Nanobody mutations against a stage 0 sporulation protein A homolog

The target was the stage 0 sporulation protein A homolog from Eubacteriales.

Target sequence: MKRKLLIVDDEQGIVDMMRSYFSEAYDVLTAYNGKEAIQKAQMQPDLILMDINMPGMDGLSVCRNIRNHVTCPILFCERLLKIGQWSNNK

Starting nanobody, numbered sequentially along the chain: QVQLVESGGGLVQAGGSLRLSCAASGFTSDDYTTAWYRQAPGKEREWVAAITSEGDETRYADSVKGRFTISRDNAKNTVYLQMNSLKPEDTAVYYCNVTIFYDNDPYDEYWGQGTQVTVSA

A model of the two together, with the target as the first chain:
């Protein structure tokens, strides 16, 4: 069975790119805001990729809300956005 | 106030079926997830299945995938767990869980009192 991956980001293009990249290896769930992320976290993902900078409820606030339900690693995805920007700035 | 009432548990022979219900009331949020958990004697509580309030996402523990089906009836505000091809290792108390996010943080979590499922060989 594929491991479950929850991807959280408010930008649809980023979510679509990451879903496409990970779907071969993972059963992917997606969320586009903090409320949706909390709801989908109850599906017991095995890994969460979480954008910090979201309008309204940010990724750190989401993490505080789900810690009692979710024991999997939560990786903050700020670096994926900055990899593209860093590349251009070099 | 939020209430969760589980029903549908009982004694069944291996290979049989049961349908559990979790009737929920007392909240107005449209953004929540209902989950089933179970706990066998001497074991830790384990997650079994979950469904979003819209019904658009369902997920299952590997141990029950293909045998159990979670569904919801929004008109009755009730979530069901159809359990087919039951095995003795499915014997447990089954609990309904709802996590509701309110705008003013933090979220609230609610549990039913549980319904016993016993599967005899």
């Amino acid at each position: 069975m594929k491991r479950k991956l929850l991807i959280v980001d408010d930008e649809q293009g980023i979510v679509d790119m990451m879903r496409s990249y990970f779907s071969e290896a993972y059963d992917v769930l997606t969320a586009y805001n903090g409320k949706e992320a909390i709801q989908k976290a109850q599906m017991q993902p095995d890994l969460i990729l979480m954008d910090i900078n979201m309008p309204g409820m940010d990724g750190l606030s989401v993490c505080r809300n789900i810690r009692n339900h979710v024991t999997c690693p939560i990786l903050f995805c700020e670096r994926l956005l900055k990899i593209g920007q860093w590349s251009n700035n070099k | 106030q939020v209430q969760l009432v589980e029903s549908g548990g009982g004694l069944v022979q291996a290979g049989g079926s049961l349908r559990l219900s979790c009737a929920a009331s007392g909240f107005t949020s449209d953004d929540y997830t209902t989950a089933w958990y179970r706990q066998a004697p001497g074991k830790e509580r384990e997650w079994v299945a979950a469904i979003t309030s819209e019904g658009d996402e369902t997920r299952y523990a590997d141990s029950v995938k293909g045998r159990f089906t979670i569904s919801r009836d929004n008109a009755k505000n009730t979530v069901y767990l159809q359990m087919n091809s039951l095995k003795p290792e499915d014997t447990a108390v089954y609990y309904c869980n709802v996590t509701i996010f309110y705008d003013n943080d933090p979220y609230d979590e609610y549990w039913g009192q549980g319904t016993q499922v016993t599967v005899s060989a």

All structures and binding effects described here were inferred by computation, not observed in experiments.

1. The first candidate combined S53D and E57Q in CDR2. S53 had hydrogen-bonded to target Q39, and E57 had rested against target L29 and K40. Next to the starting design, which served as the baseline, it was predicted to bind far worse. No reliable binding arrangement emerged. Removing a negative charge beside the lysine may have contributed.

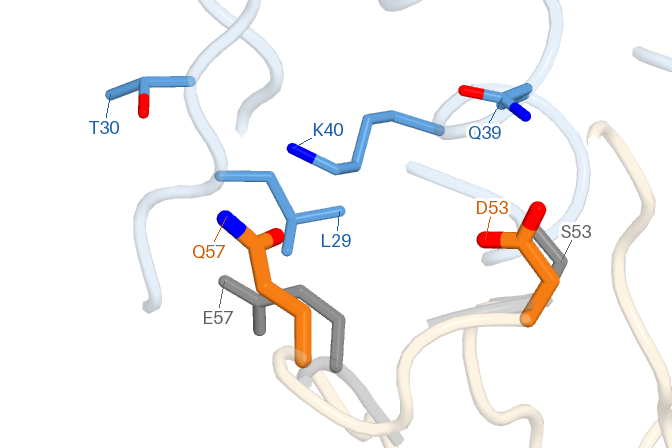
S53D and E57Q near target L29, Q39 and K40, with old side chains gray, new ones orange and target residues blue. These views use one predicted model apiece and draw its polar contacts as dashes; some don't hold up in repeat predictions, and the text doesn't count them.

2. Y32F in CDR1 accompanied A50S and T52L in CDR2. The Y32 backbone had hydrogen-bonded to target Q39, A50 had touched target M43, and T52 had met target Q39, K40 and M43. The predicted effect on binding was strongly unfavorable. The complex could not be modelled with confidence, although a serine hydroxyl may have suited the nonpolar methionine poorly.

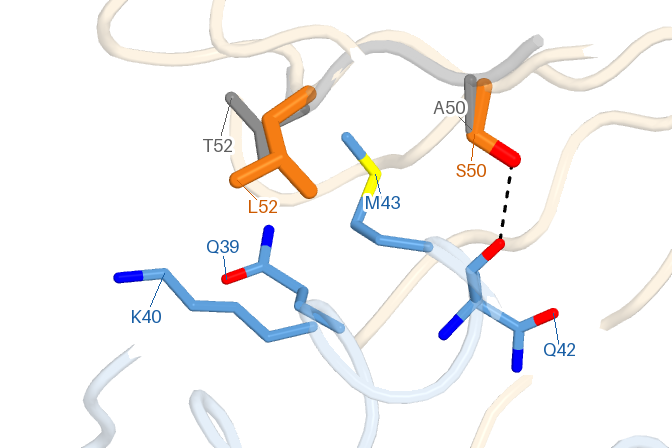
T52L and A50S beside target Q39, K40, Q42 and M43.

3. D105S and Y107G changed CDR3, where D105 had grazed target N65 and Y107 had lain against target H69. Set against the baseline, this candidate was a roughly equivalent binder by prediction and was not retained. S105 brushed target M57 and N65, the G107 backbone hydrogen-bonded to N65, and binder D31 gained a salt bridge to target K35. These polar contacts perhaps offset the loss of the ring.

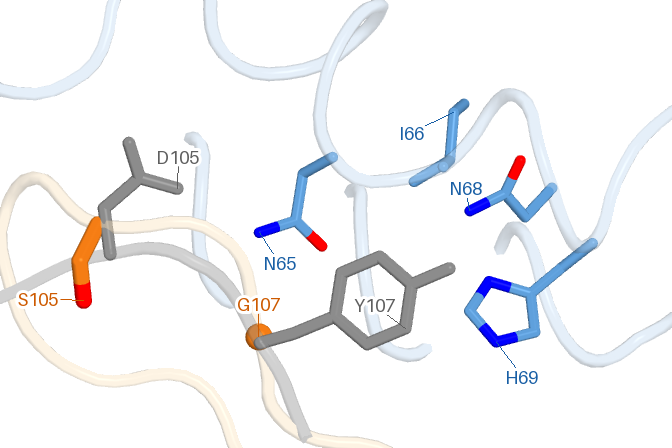
Y107G and D105S near target N65 and H69.

4. Y32D was paired with F101W in CDR3. Y32 had made its backbone bond to target Q39, while F101 had nestled against target K35, I38 and M57. The computed outcome for target engagement was a loss. The binder's placement became uncertain; the larger tryptophan may have fitted poorly, or the new aspartate may have disturbed CDR1.

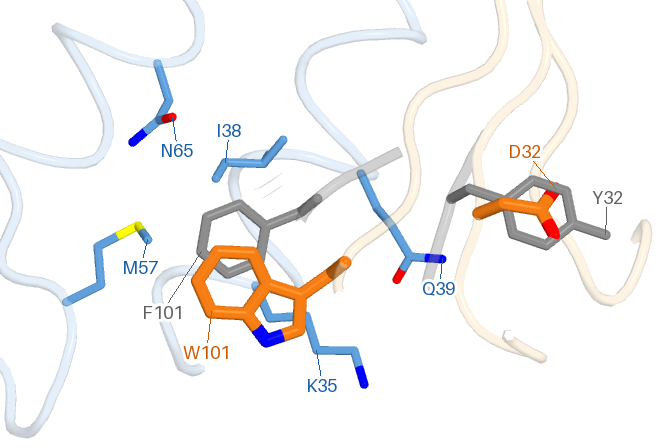
F101W and Y32D with target K35, I38, Q39 and M57.

5. T33K, A50G and D105K came together. T33, in CDR1, had touched target Q39 and Q42 and hydrogen-bonded to the Q39 backbone. A50 had met target M43, and D105 had skimmed target N65. The predicted call was far worse, with no dependable complex. Lysine was possibly too long for position 33, and glycine removed the methyl group facing the methionine.

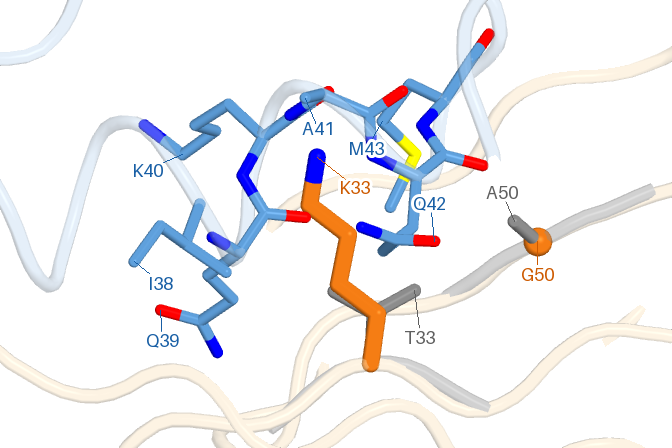
T33K and A50G near target Q39, Q42 and M43, with the candidate overlaid on the baseline pose.

6. R59I in CDR2 was joined by P106G in CDR3. R59 had formed a salt bridge with target D27 and stretched across target K4, L29 and M43; P106 had only brushed target N65. Compared with the baseline, the candidate was expected to bind much more weakly. Its position was unresolved. Isoleucine could not supply arginine's charge or reach, and glycine may also have loosened the loop.

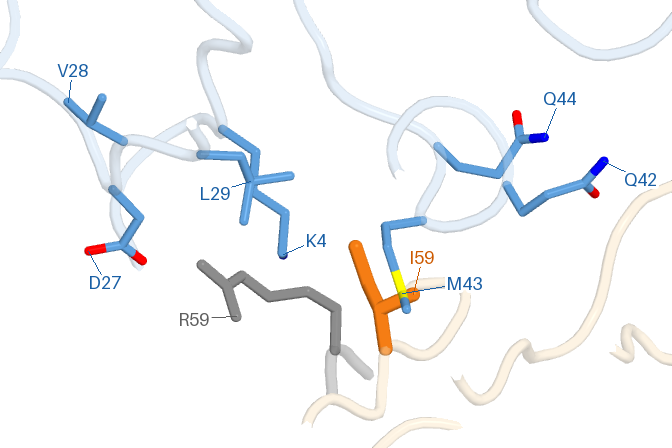
R59I facing target K4, D27, L29 and M43.

7. This candidate carried T52R, E57V and D105L. T52 had contacted target Q39, K40 and M43, E57 had contacted target L29 and K40, and D105 had lain at the edge of target N65. The modelled effect was highly unfavorable, and no convincing complex formed. Adding a positive charge and removing a negative one beside K40 plausibly created repulsion.

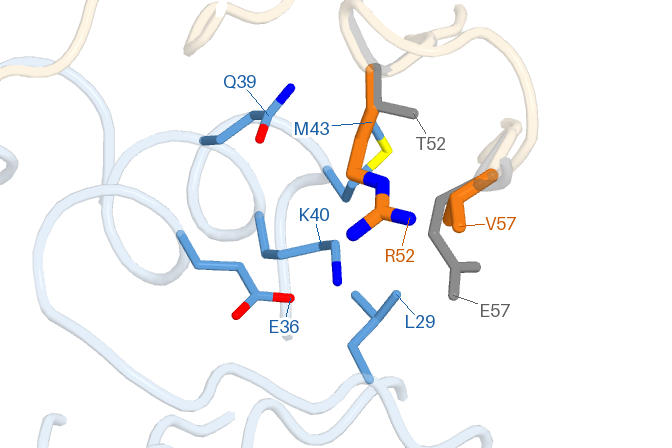
T52R and E57V near target L29, Q39, K40 and M43, with the candidate overlaid on the baseline pose.

8. T33R was combined with T99L in CDR3. Both threonines had touched target Q42, and T33 had also engaged target Q39. Against the baseline, this was a far weaker predicted binder. No trustworthy placement was found. As with lysine in candidate 5, a long cationic side chain may have crowded position 33.

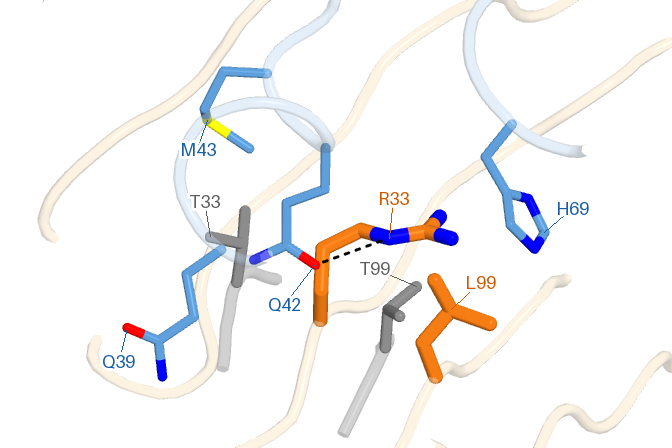
T33R and T99L around target Q39, Q42 and M43.

9. T52I and T99V replaced two threonines with nonpolar residues. T52 had lain against target Q39, K40 and M43, and T99 against target Q42. The predicted outcome was essentially no change, and the baseline stood. Both new residues kept those partners. Binder D31 and E57 gained salt bridges to target K35 and K40, respectively, while binder Y32, T33 and S53 lost hydrogen bonds to Q39. Gains and losses apparently balanced.

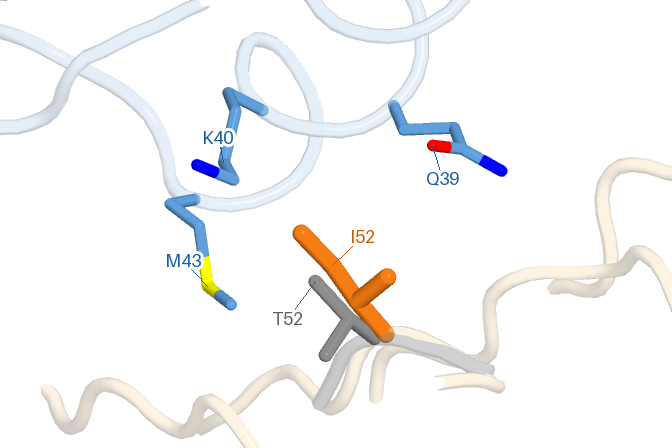
T52I against target Q39, K40 and M43.

10. T52I was next paired with T99L, again changing the threonine at target Q39, K40 and M43 and the one at target Q42. The computed call was far better, and this candidate became the baseline. I52 and L99 kept the same partners. Binder D31 gained a salt bridge to target K35 and a hydrogen bond to Q39. Binder Y32 and T33 lost their bonds to Q39, and T33 bonded to Q42 instead.

Only position 99 differed from candidate 9, so leucine made the difference in this background, perhaps by reaching further along the glutamine side chain. That also cast suspicion on T33R in candidate 8.

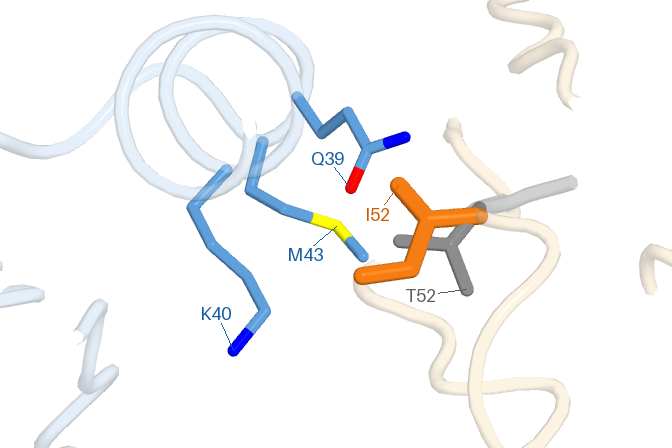
T52I beside target Q39, K40 and M43.

11. G55D in CDR2 accompanied L99I. G55 had made no lasting contact, and L99 had rested on target Q42. Next to the new baseline, the candidate was predicted to bind far worse. D55 remained free, I99 touched target Q42 and H69, and binder E54 no longer lay close to the like-charged target E36. These contacts did not explain the loss. Isoleucine, branched near the backbone like valine, may have fitted less well than leucine, or CDR2 may have needed its flexible glycine.

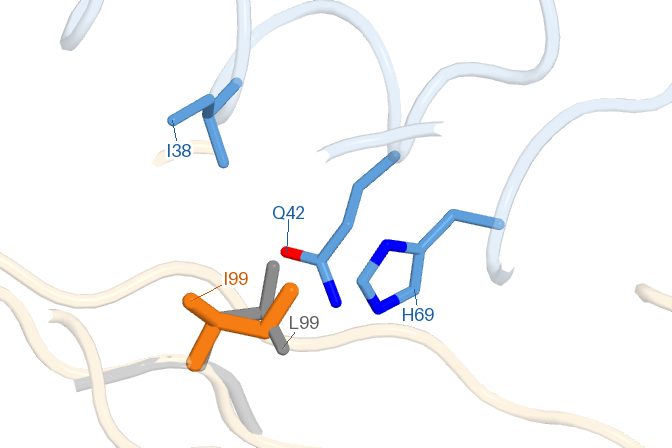
L99I near target I38, Q42 and H69.

12. T33A and E54D were made with Y102R in CDR3. T33 had touched target Q39 and hydrogen-bonded to target Q42, E54 had sat near target E36, and Y102 had lacked a consistent partner. The expected effect on binding was unfavorable. A33 met Q42 and bonded to it through the backbone, D54 remained near E36, and R102 stayed unengaged. Binder Y37 and N97 gained hydrogen bonds, while binder R59 left target L29. Losing threonine's hydroxyl and its contact with Q39 may have outweighed the gains.

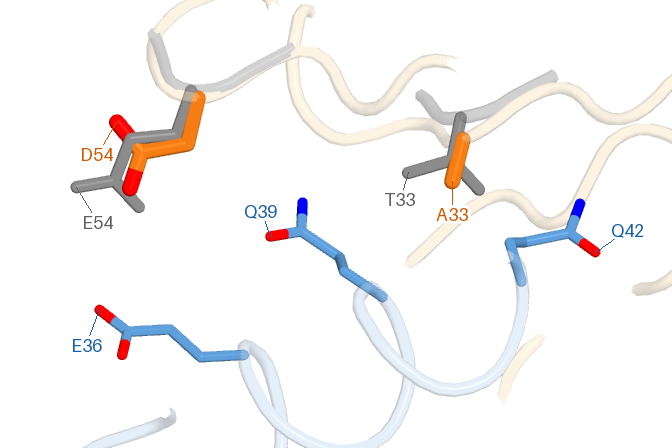
T33A and E54D with target E36, Q39 and Q42.

13. R59K was combined with D105E and E109I in CDR3. R59 had paired with target D27 and touched target K4, L29 and M43. D105 had met target M57, and E109 had hydrogen-bonded to target H69. Relative to the baseline, this was a much weaker binder in the model, with no credible placement. Lysine kept the charge but lacked arginine's broad, flat tip, and isoleucine could not reproduce the bond to the histidine; either may have mattered.

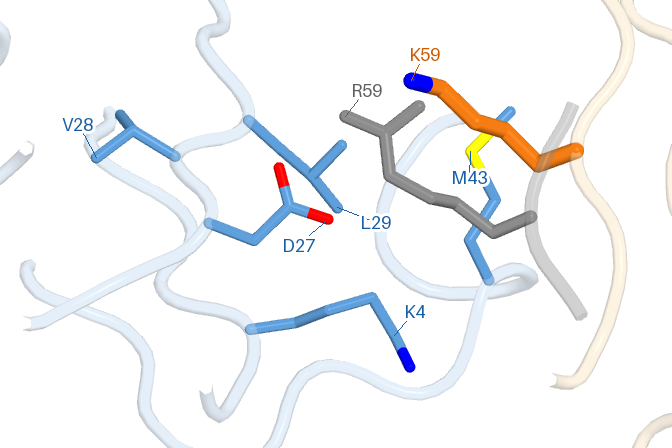
R59K beside target K4, D27, L29 and M43.

14. T34V, E54A and P106S altered one residue in each CDR. T34 had grazed target Q42, E54 had lain near target E36, and P106 had held no persistent contact. The predicted outcome was an improvement, and all three mutations entered the baseline. None of the new residues engaged the target steadily, but binder T33, E57 and D105 gained contacts with target Q42, K40 and K35, respectively. Removing the acid near E36, which E54D had preserved, plausibly eased repulsion, although its share could not be separated from changes in the loops.

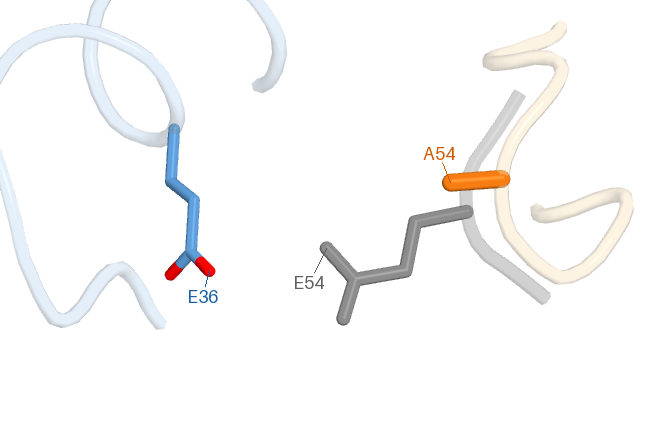
E54A near target E36.

15. T33V, A50P and E109D followed. T33 had touched target Q39 and Q42 and hydrogen-bonded to the latter, A50 had met target M43, and E109 had bonded to target H69. The modelled call was far worse. V33 kept both neighbors without the hydrogen bond, P50 touched Q42 and M43, and D109 still bonded to H69. Binder N97 lost its bond to Q42, and binder R59 lost its salt bridge to target D27 and lay near the positive target K4. These polar losses probably outweighed the added contacts.

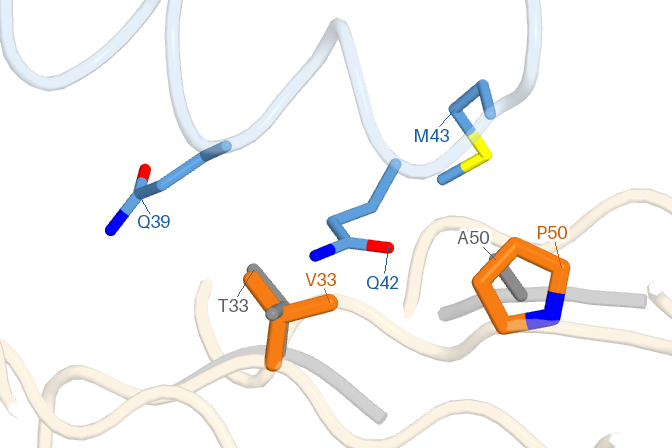
T33V and A50P against target Q39, Q42 and M43.

16. A50T and I52L changed two residues that had shared target M43; I52 had also touched target Q39 and K40. Beside the baseline, the candidate was expected to bind far less well. T50 contacted M43 and bonded to the backbone of target Q42, but L52 no longer reached Q39. Binder T33 lost its Q39 contact and Q42 bond, and binder E57 lost its packing against K40. Extra bulk at 50 or altered branching at 52 may have unseated these neighbors.

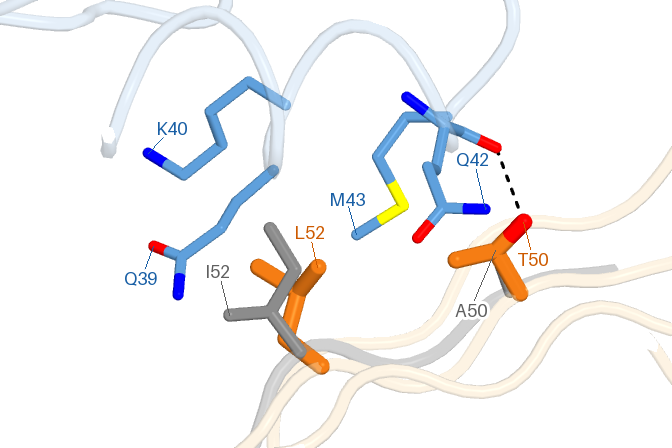
I52L and A50T among target Q39, K40, Q42 and M43.

17. T33Q, G55N and D105N introduced three amides. T33 had engaged target Q39 and Q42, G55 had been free, and D105 had touched target K35. The predicted effect was strongly unfavorable. The binder shifted, leaving Q33 only skimming the two glutamines and N55 unengaged. N105 bonded to the backbone of target G34 and met target G56 and M57. Binder D31 lost its bond to Q39, and binder I52 and E57 lost their packing against target K40. CDR3 appeared to gain contacts at the expense of the central ones.

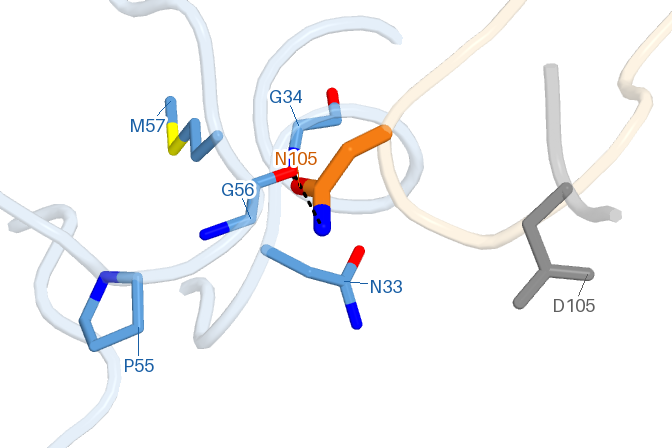
D105N near target G34, G56 and M57, with the baseline binder overlaid on the new pose.

Candidate 14 was the best overall, carrying T34V, T52I, E54A, T99L and P106S. It was predicted to bind far better than the starting design, with moderate confidence in its interface.

Final sequence: QVQLVESGGGLVQAGGSLRLSCAASGFTSDDYTVAWYRQAPGKEREWVAAIISAGDETRYADSVKGRFTISRDNAKNTVYLQMNSLKPEDTAVYYCNVLIFYDNDSYDEYWGQGTQVTVSA

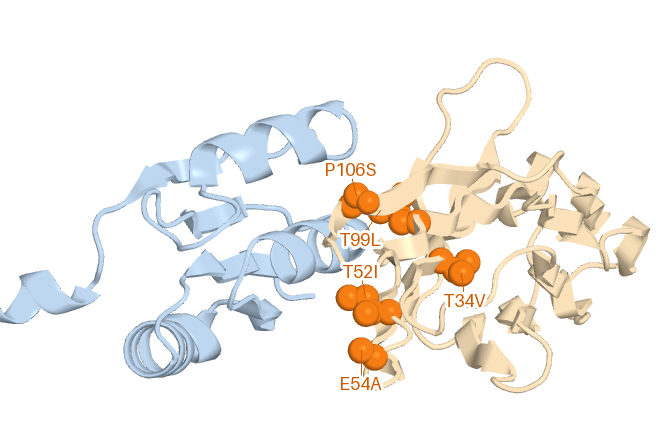
The final complex, with the target pale blue, the binder pale orange and the mutated side chains as orange spheres.

The predictions favored a close fit around the target's helical residues Q39, K40, Q42 and M43. On the binder, this meant a small hydroxyl-bearing threonine at 33, a compact alanine at 50, isoleucine at 52 and leucine at 99, with W47 and N97 adding hydrogen bonds to Q42. The clearest single preference was leucine over valine at 99.

Around this center, the favored design matched charges: binder D31 with target K35, binder E57 with target K40, and binder R59 with target D27, with a neutral residue at 54 near target E36. In CDR3, aromatic F101 and Y107 covered target I38, and E109 hydrogen-bonded to target H69, although Y107 appeared replaceable.

The predictions argued against long or cationic side chains at 33, arginine or leucine at 52, and replacement of A50, G55, E57 or R59. Each of these changes was tested only alongside others, so the individual cautions remained inferences.